A minibinder for PTS sugar transporter subunit IIA, side chain by side chain

The starting design is a 79-residue minibinder that lays its first helix across the target, PTS sugar transporter subunit IIA.

Target sequence: MESLVDSYAIWNLNSHSKEELFEEVAKFLDENHLISERQDLFRELNQRENLGSTMIDDLIAAPHAQSNIFAKNVVIFVSLEDAVELWDGSSAAQYFIFCCLREDITLPAAKQISKILKSFIKDEVKKSLYLGDRELIEKIISG

Starting design: MKITEEEKKFRLLNAMFDVAMMIILREKKPRNKEEFLKFMYEFLKDDLFSPDFLFAALVKIYEGRRKKLEEYFRRVRAQ

Predicted complex (target, then binder):
């Protein structure tokens, strides 16, 4: 049975700015054949970032874009070694749930994305996140 | 300073709104704000959100995207 959403995790990345982080994610997508125009990722994500904050909780952001540059619907969890200050102009972010979604995403796939995001605001999951429980986090993003 | 539980739920809805909006516009082709919000409500309803909270949040988030959505409705009605 084919997956509705492909998931990946990148732990302890050493990016120090939004620009550096988005470039690392673009490189990851390109290396995995998940993006057709890697140079366009920054623009696609920033189109949403410019509409308002993508923070969903303390230190946790969900940058997202919907574009046919993505080969599949992909969720990429990223943890940074150090938080990036002023991610949305006021808040620090250290943990990221990147949602790189196709324009033709199906309803079931969108519901899976929603379920993943809801999990990351639960106190139990946030505690495990802060403790670095990789197995739990990777299970959550796989749906 | 910690984010309140209501603010966390609102931020989650704001993130989910963009994905839901694209699906609703593509598949339901709502003709006005009322139809759009009814479809969005049914798409996003969940035990996590009380009905009153969900509806109020959707109205507020809608206002931040009003220009784009009203332009869309105008185009749908002209067809």
């Amino acid at each position: 049975m084919e997956s509705l959403v492909d998931s990946y995790a990148i732990w302890n990345l050493n990016s120090h700015s939004k620009e550096e982080l988005f470039e690392e994610v673009a490189k990851f997508l390109d290396e995995n054949h998940l993006i057709s125009e890697r140079q366009d990722l920054f623009r696609e994500l920033n189109q949403r970032e410019n509409l308002g904050s993508t923070m969903i909780d303390d230190l946790i952001a969900a940058p997202h874009a919907q574009s046919n540059i993505f080969a599949k619907n992909v969720v990429i969890f990223v943890s940074l070694e150090d938080a990036v200050e002023l991610w949305d102009g006021s808040s620090a972010a250290q943990y990221f749930i990147f949602c790189c979604l196709r324009e033709d995403i199906t309803l079931p796939a969108a519901k899976q994305i929603s379920k993943i995001l809801k999990s990351f605001i639960k106190d139990e999951v946030k505690k495990s996140l802060y403790l670095g429980d990789r197995e739990l986090i990777e299970k959550i993003i796989s749906g | 300073m910690k984010i309140t539980e209501e603010e966390k739920k609102f931020r989650l809805l704001n993130a989910m709104f963009d994905v839901a909006m694209m699906i609703i516009l593509r598949e339901k082709k709502p003709r006005n704000k009322e139809e759009f919000l009814k479809f969005m409500y049914e798409f996003l309803k969940d035990d996590l959100f009380s009905p009153d909270f969900l509806f109020a949040a959707l109205v507020k988030i809608y206002e931040g995207r009003r220009k784009k959505l009203e332009e869309y409705f105008r185009r749908v009605r002209a067809q």

Along that helix, Leu12, Met16 and Val19 supply nonpolar contacts, while Lys8 and Asp18 form salt bridges with target Asp57 and Arg48. The binder's N-terminal loop lies beside the target's Met55 to Asp58 loop, and its second helix rests Phe43 on target Leu107. All structures and binding changes here are computed, and none has been confirmed by measurement. Each mutant is built on and compared with the working design, the best one so far.

1. I3F replaces an isoleucine in the binder's N-terminal loop that touches target Asp57 and Asp58. What it does is greatly boost predicted binding, and it enters the working design. The ring also reaches target Met55 and Ile56, and hydrogen bonds form from the binder's backbone to target Asp58 and from binder Arg11 to the target backbone. Fuller coverage probably steadies this region.

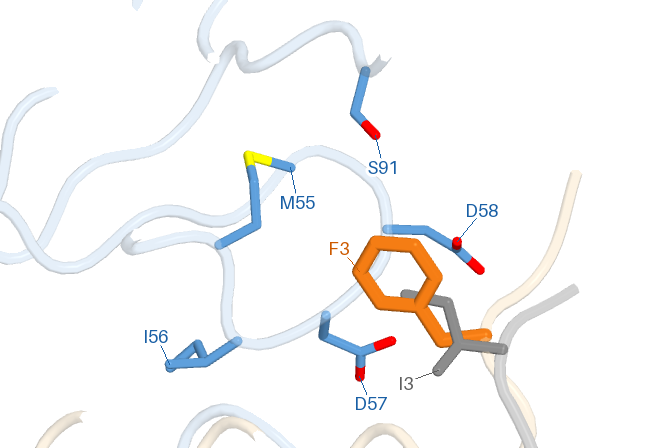
I3F beside target Met55 to Asp58, with the old side chain gray, the new one orange and target residues blue. Dashes in these pictures mark polar contacts in a single prediction; some don't hold up in repeat predictions, and the text doesn't count them.

2. R11V removes a first-helix arginine that lies against target Met55 and Ile56 and hydrogen-bonds to Ser53 and the Met55 backbone. The mutant is predicted to associate far less readily. Valine keeps the nonpolar contacts, so the missing hydrogen bonds are a likely cause.

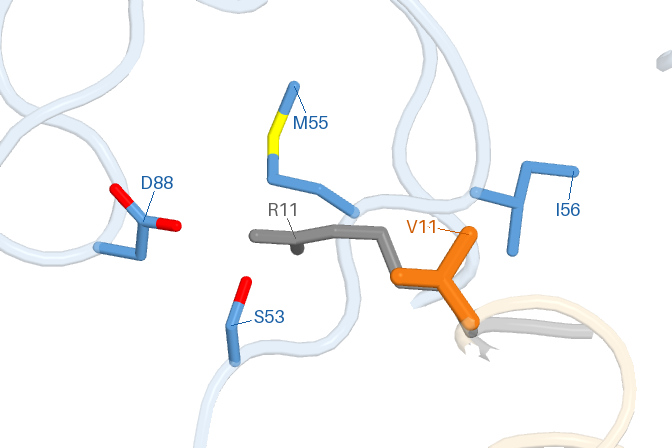
R11V with target Ser53, Met55 and Ile56.

3. R11P+G64D changes the same arginine and a third-helix glycine that grazes target Leu51. The modelled complex is much less stable. Pro11 touches only target Ile56, and Asp64 finds no lasting partner. Lost hydrogen bonds and proline's strain on a helix could both matter, though neither substitution is tested alone.

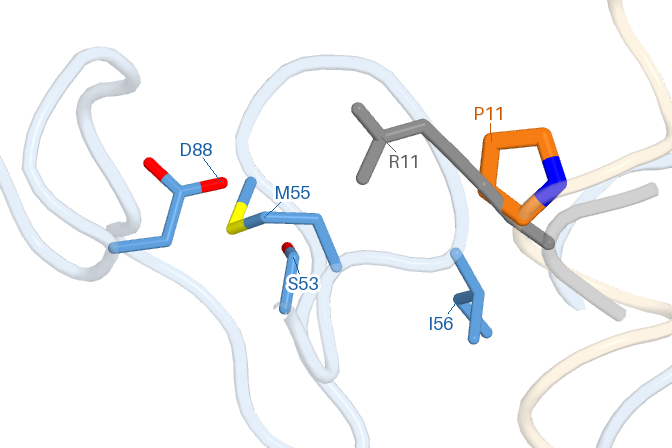
R11P with target Ser53, Met55 and Ile56.

4. D18A+R26Y alters two first-helix residues: Asp18 bonds with target Arg48 and His64, and Arg26 with the backbone of target Glu103 and Ile105. This binder falls far short of the working design in the predictions. Alanine hardly reaches the target and tyrosine makes no stable contact, so either set of lost polar bonds could be responsible.

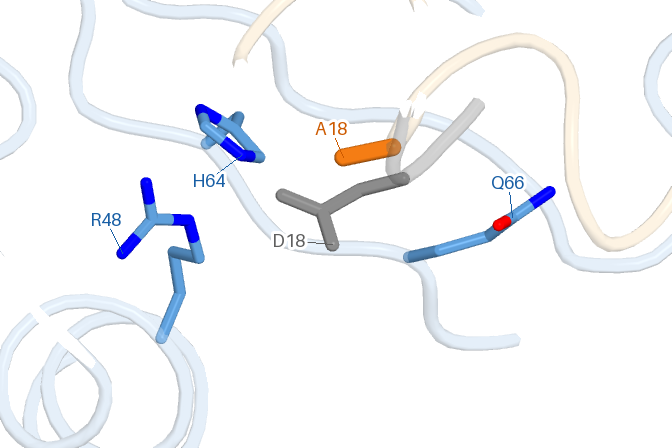
D18A with target Arg48, His64 and Gln66.

5. F3L replaces the ring spanning target Met55 to Asp58. The predicted effect on binding is strongly negative. Leucine keeps contact with target Asp57 and the backbone bond to Asp58, but lets go of Met55 and Ile56. Being hydrophobic is apparently not enough without the ring's reach.

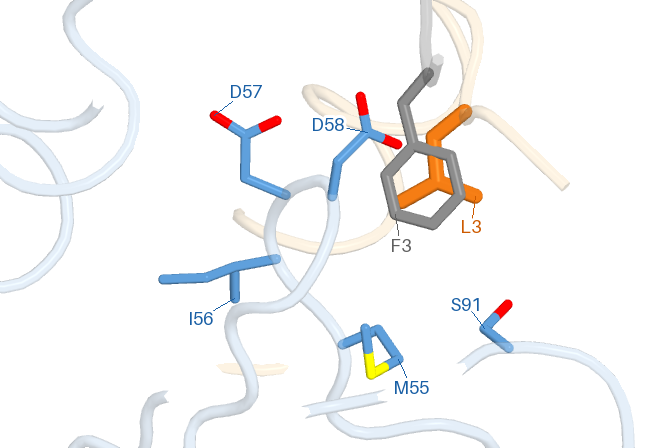
F3L beside target Met55 to Asp58.

6. M22H swaps a first-helix methionine resting on target Gln66 and Glu103. Predicted affinity is essentially neither gained nor lost, so methionine stays. Histidine keeps both contacts and adds a hydrogen bond to the target's Glu103 backbone, which may only repay the cost of shedding water.

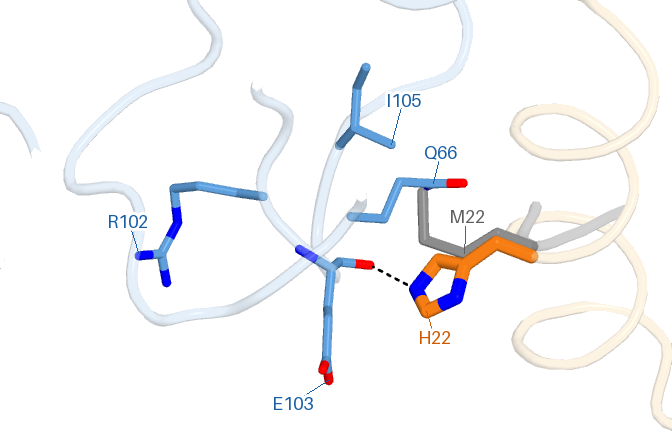
M22H with target Gln66 and Glu103.

7. F3I+D46E removes the ring from the target loop and lengthens a binder loop aspartate paired with target Lys118. Together they sharply reduce predicted binding. Glu46 preserves the salt bridge, whereas Ile3 misses target Met55 and Ile56. Given the first mutant, the ring is the likelier loss.

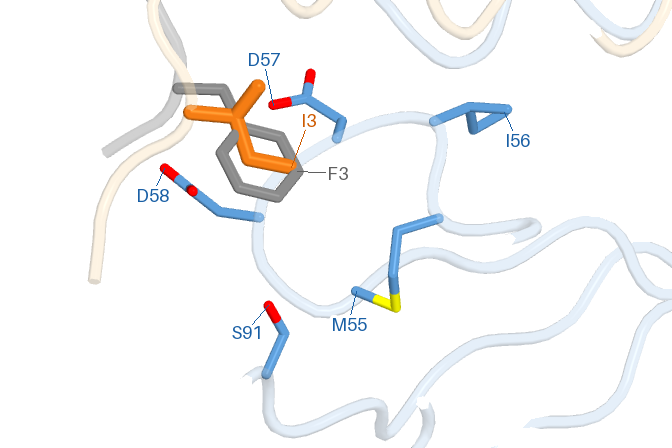
F3I beside target Met55 to Asp58.

8. M16D+D46V changes a first-helix methionine touching target Ser114 and Lys118, along with the aspartate paired to that lysine. The mutant is expected to associate much less readily. Asp16 hydrogen-bonds to target Ser114, but neither new residue holds Lys118. The broken salt bridge, a partly buried charge, or both may explain it.

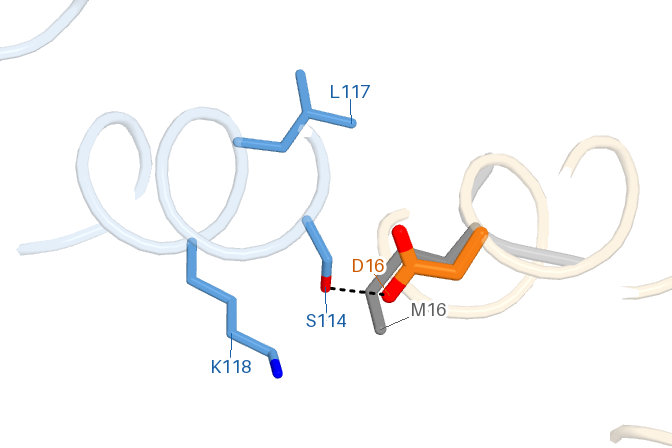
M16D with target Ser114, Leu117 and Lys118.

9. F3R puts a charge in place of the ring covering target Met55 to Asp58. The computed complex is far less stable. Arginine settles nowhere on the target, and binder Arg11 loses its bond to target Ser53. Despite its aspartates, this loop seems to prefer a broad nonpolar face.

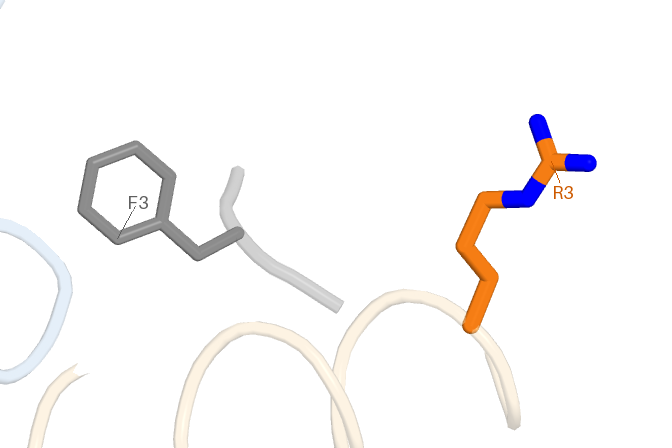
F3R, with the previous binder overlaid on the new pose.

10. M1R+K8R changes the first residue, which brushes target Asp58, and the first-helix lysine paired with target Asp57. This binder performs like the working design in the model and is not kept. Each arginine reproduces its predecessor's contacts, with Arg8 still near the like charge of target Lys126.

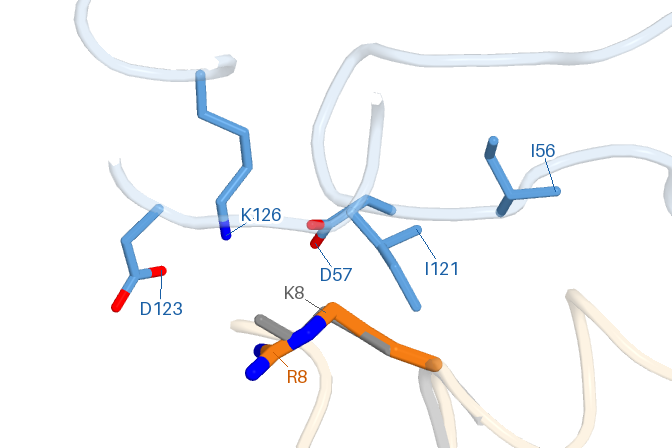
K8R with target Asp57, Ile121 and Lys126.

11. A15V+L48M changes a first-helix alanine just within reach of target Ile56, His64 and Leu117, and a loop leucine with no regular partner. The predicted effect on binding is positive, and both join the working design. Val15 meets target Ala62 and His64, while Met48 reaches target Lys118. Either could help by filling spare room.

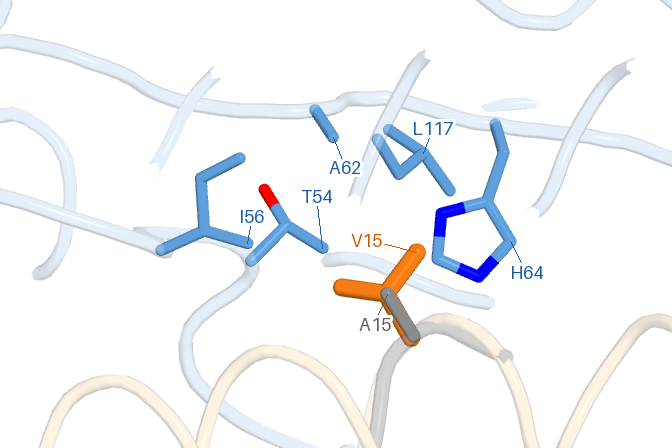
A15V with target Ile56, Ala62, His64 and Leu117.

12. D18L removes the aspartate bonded to target Arg48 and His64. Computed affinity is about unchanged, and aspartate stays. Leucine leans on target Arg48 as neighboring contacts rearrange. Nonpolar contact may offset the lost bonds, something the alanine in mutant 4 could scarcely offer.

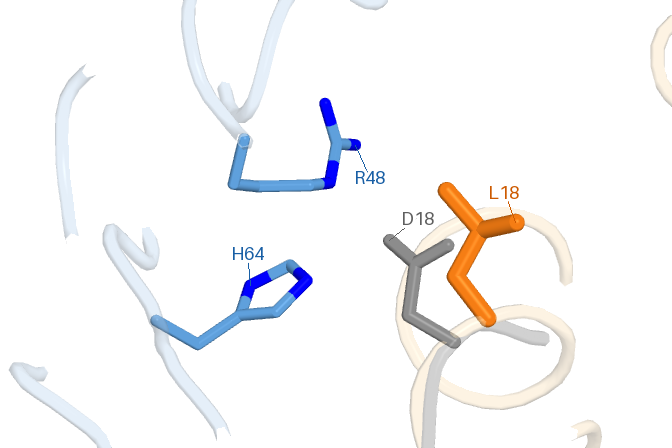
D18L with target Arg48 and His64.

13. I23A trims a first-helix isoleucine touching target Ile105. What this does is boost predicted binding, so it is carried forward. Although smaller, alanine contacts target Ile105, Thr106 and Leu107. Binder Val15 and Met16 also reach target Leu117, and binder Val19 meets target Ile113, suggesting that less bulk lets the helix seat more closely.

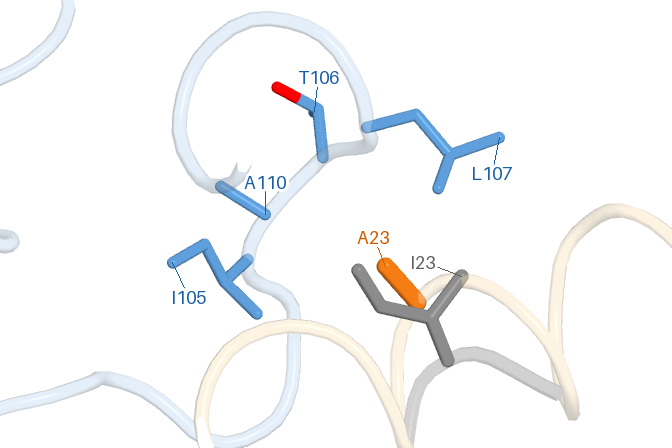
I23A with target Ile105, Thr106 and Leu107.

14. M48Q replaces the loop methionine lying on target Lys118. The mutant is predicted to associate about as readily, and methionine is retained. Glutamine only skims target Lys118 and Ile121 at no clear cost, hinting that Val15 mattered more in mutant 11.

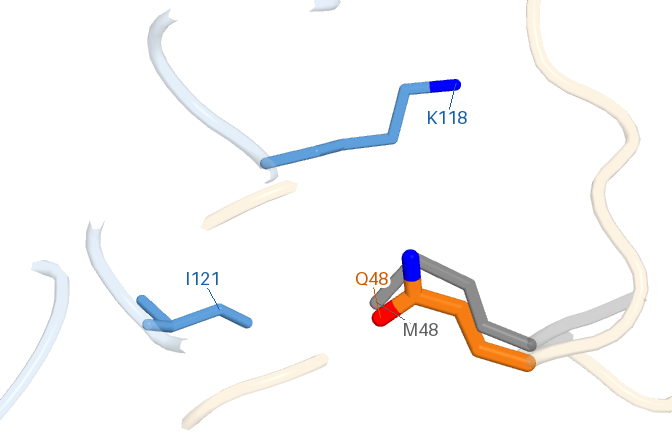
M48Q with target Lys118 and Ile121.

15. K8M removes the lysine that pairs with target Asp57 near target Lys126. The modelled complex is about equally stable, so lysine stays. Methionine touches target Asp57 and Ile121. The added contact and relief from charge repulsion may balance the lost salt bridge.

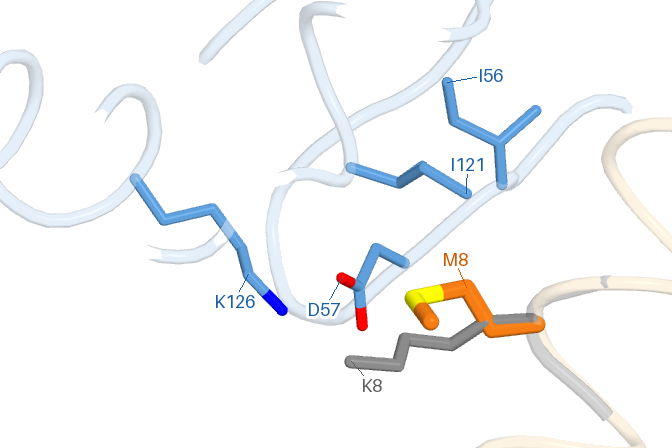
K8M with target Asp57, Ile121 and Lys126.

16. K2E reverses the charge of a residue in the N-terminal loop that touches target Asp58. This binder roughly matches the working design in predicted binding and is set aside. Glutamate makes no persistent contact, so the original one probably contributes little.

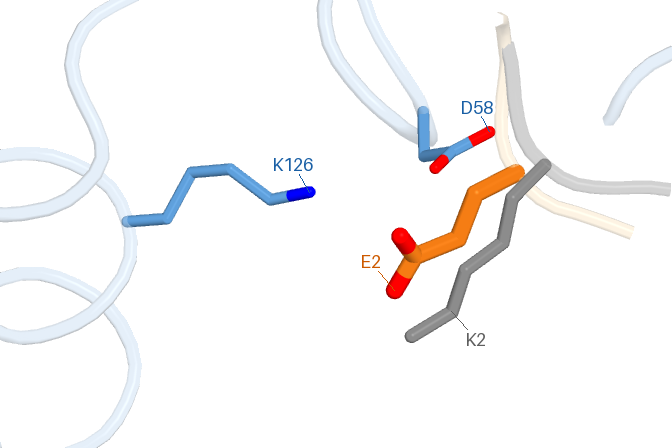
K2E with target Asp58 and Lys126.

17. E27D shortens a first-helix glutamate that rests on target Leu107 and hydrogen-bonds to its backbone. The predicted effect is neutral, and glutamate stays. Aspartate keeps the contact without the hydrogen bond, which therefore looks dispensable.

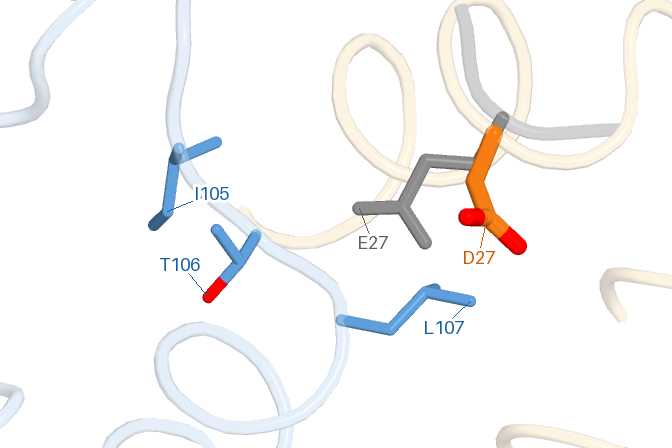
E27D with target Ile105, Thr106 and Leu107.

18. M16A+K68V changes the methionine against target Ser114, Leu117 and Lys118, plus a third-helix lysine with no sustained target contact. Predicted affinity is neither clearly gained nor lost, and neither is kept. Ala16 makes only glancing contact and Val68 none that lasts. New contacts elsewhere, including binder Val15 on target Ile56, may compensate.

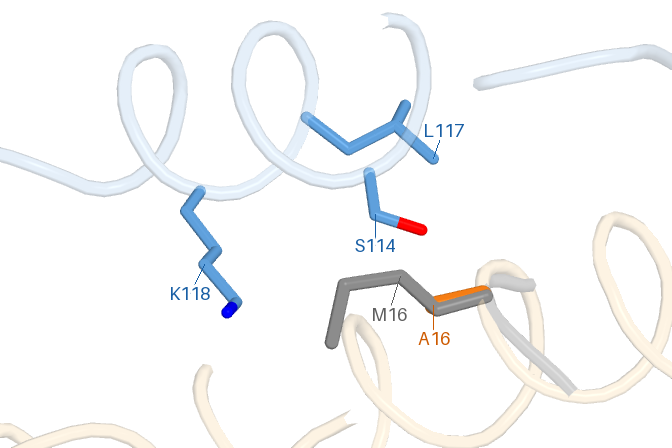
M16A with target Ser114, Leu117 and Lys118.

The best design overall is mutant 13, which carries I3F+A15V+I23A+L48M. Its interface is modelled with confidence, and it is predicted to bind far better than the start.

Final design: MKFTEEEKKFRLLNVMFDVAMMAILREKKPRNKEEFLKFMYEFLKDDMFSPDFLFAALVKIYEGRRKKLEEYFRRVRAQ

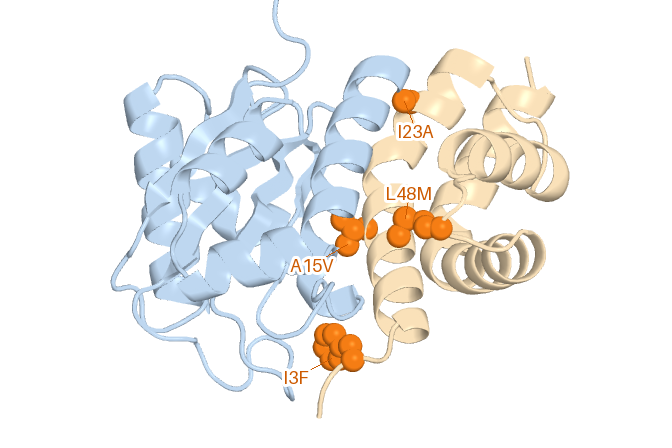
The whole final complex, with the target pale blue, the binder pale orange and side chains that differ from the start as orange spheres.

The predictions favor a binder that grips the target's Ser53 to Asp58 loop with Phe3 for broad contact and Arg11 for hydrogen bonds. Along the first helix they favor a close fit: Leu12 and Val19, never varied, provide nonpolar contact, valine probably helps at position 15, and alanine suits position 23 better than isoleucine. Binder position 18 accepts aspartate or leucine against target Arg48.

It seems prudent to keep binder Arg26 and an acidic residue at position 46, and to avoid aspartate at 16, though that evidence comes only from paired substitutions. Binder positions 1, 2, 8, 22, 27 and 48 tolerate the changes tried. What the predictions most clearly disfavor is trading Phe3 for an aliphatic or positively charged side chain, or giving up the hydrogen bonds of Arg11.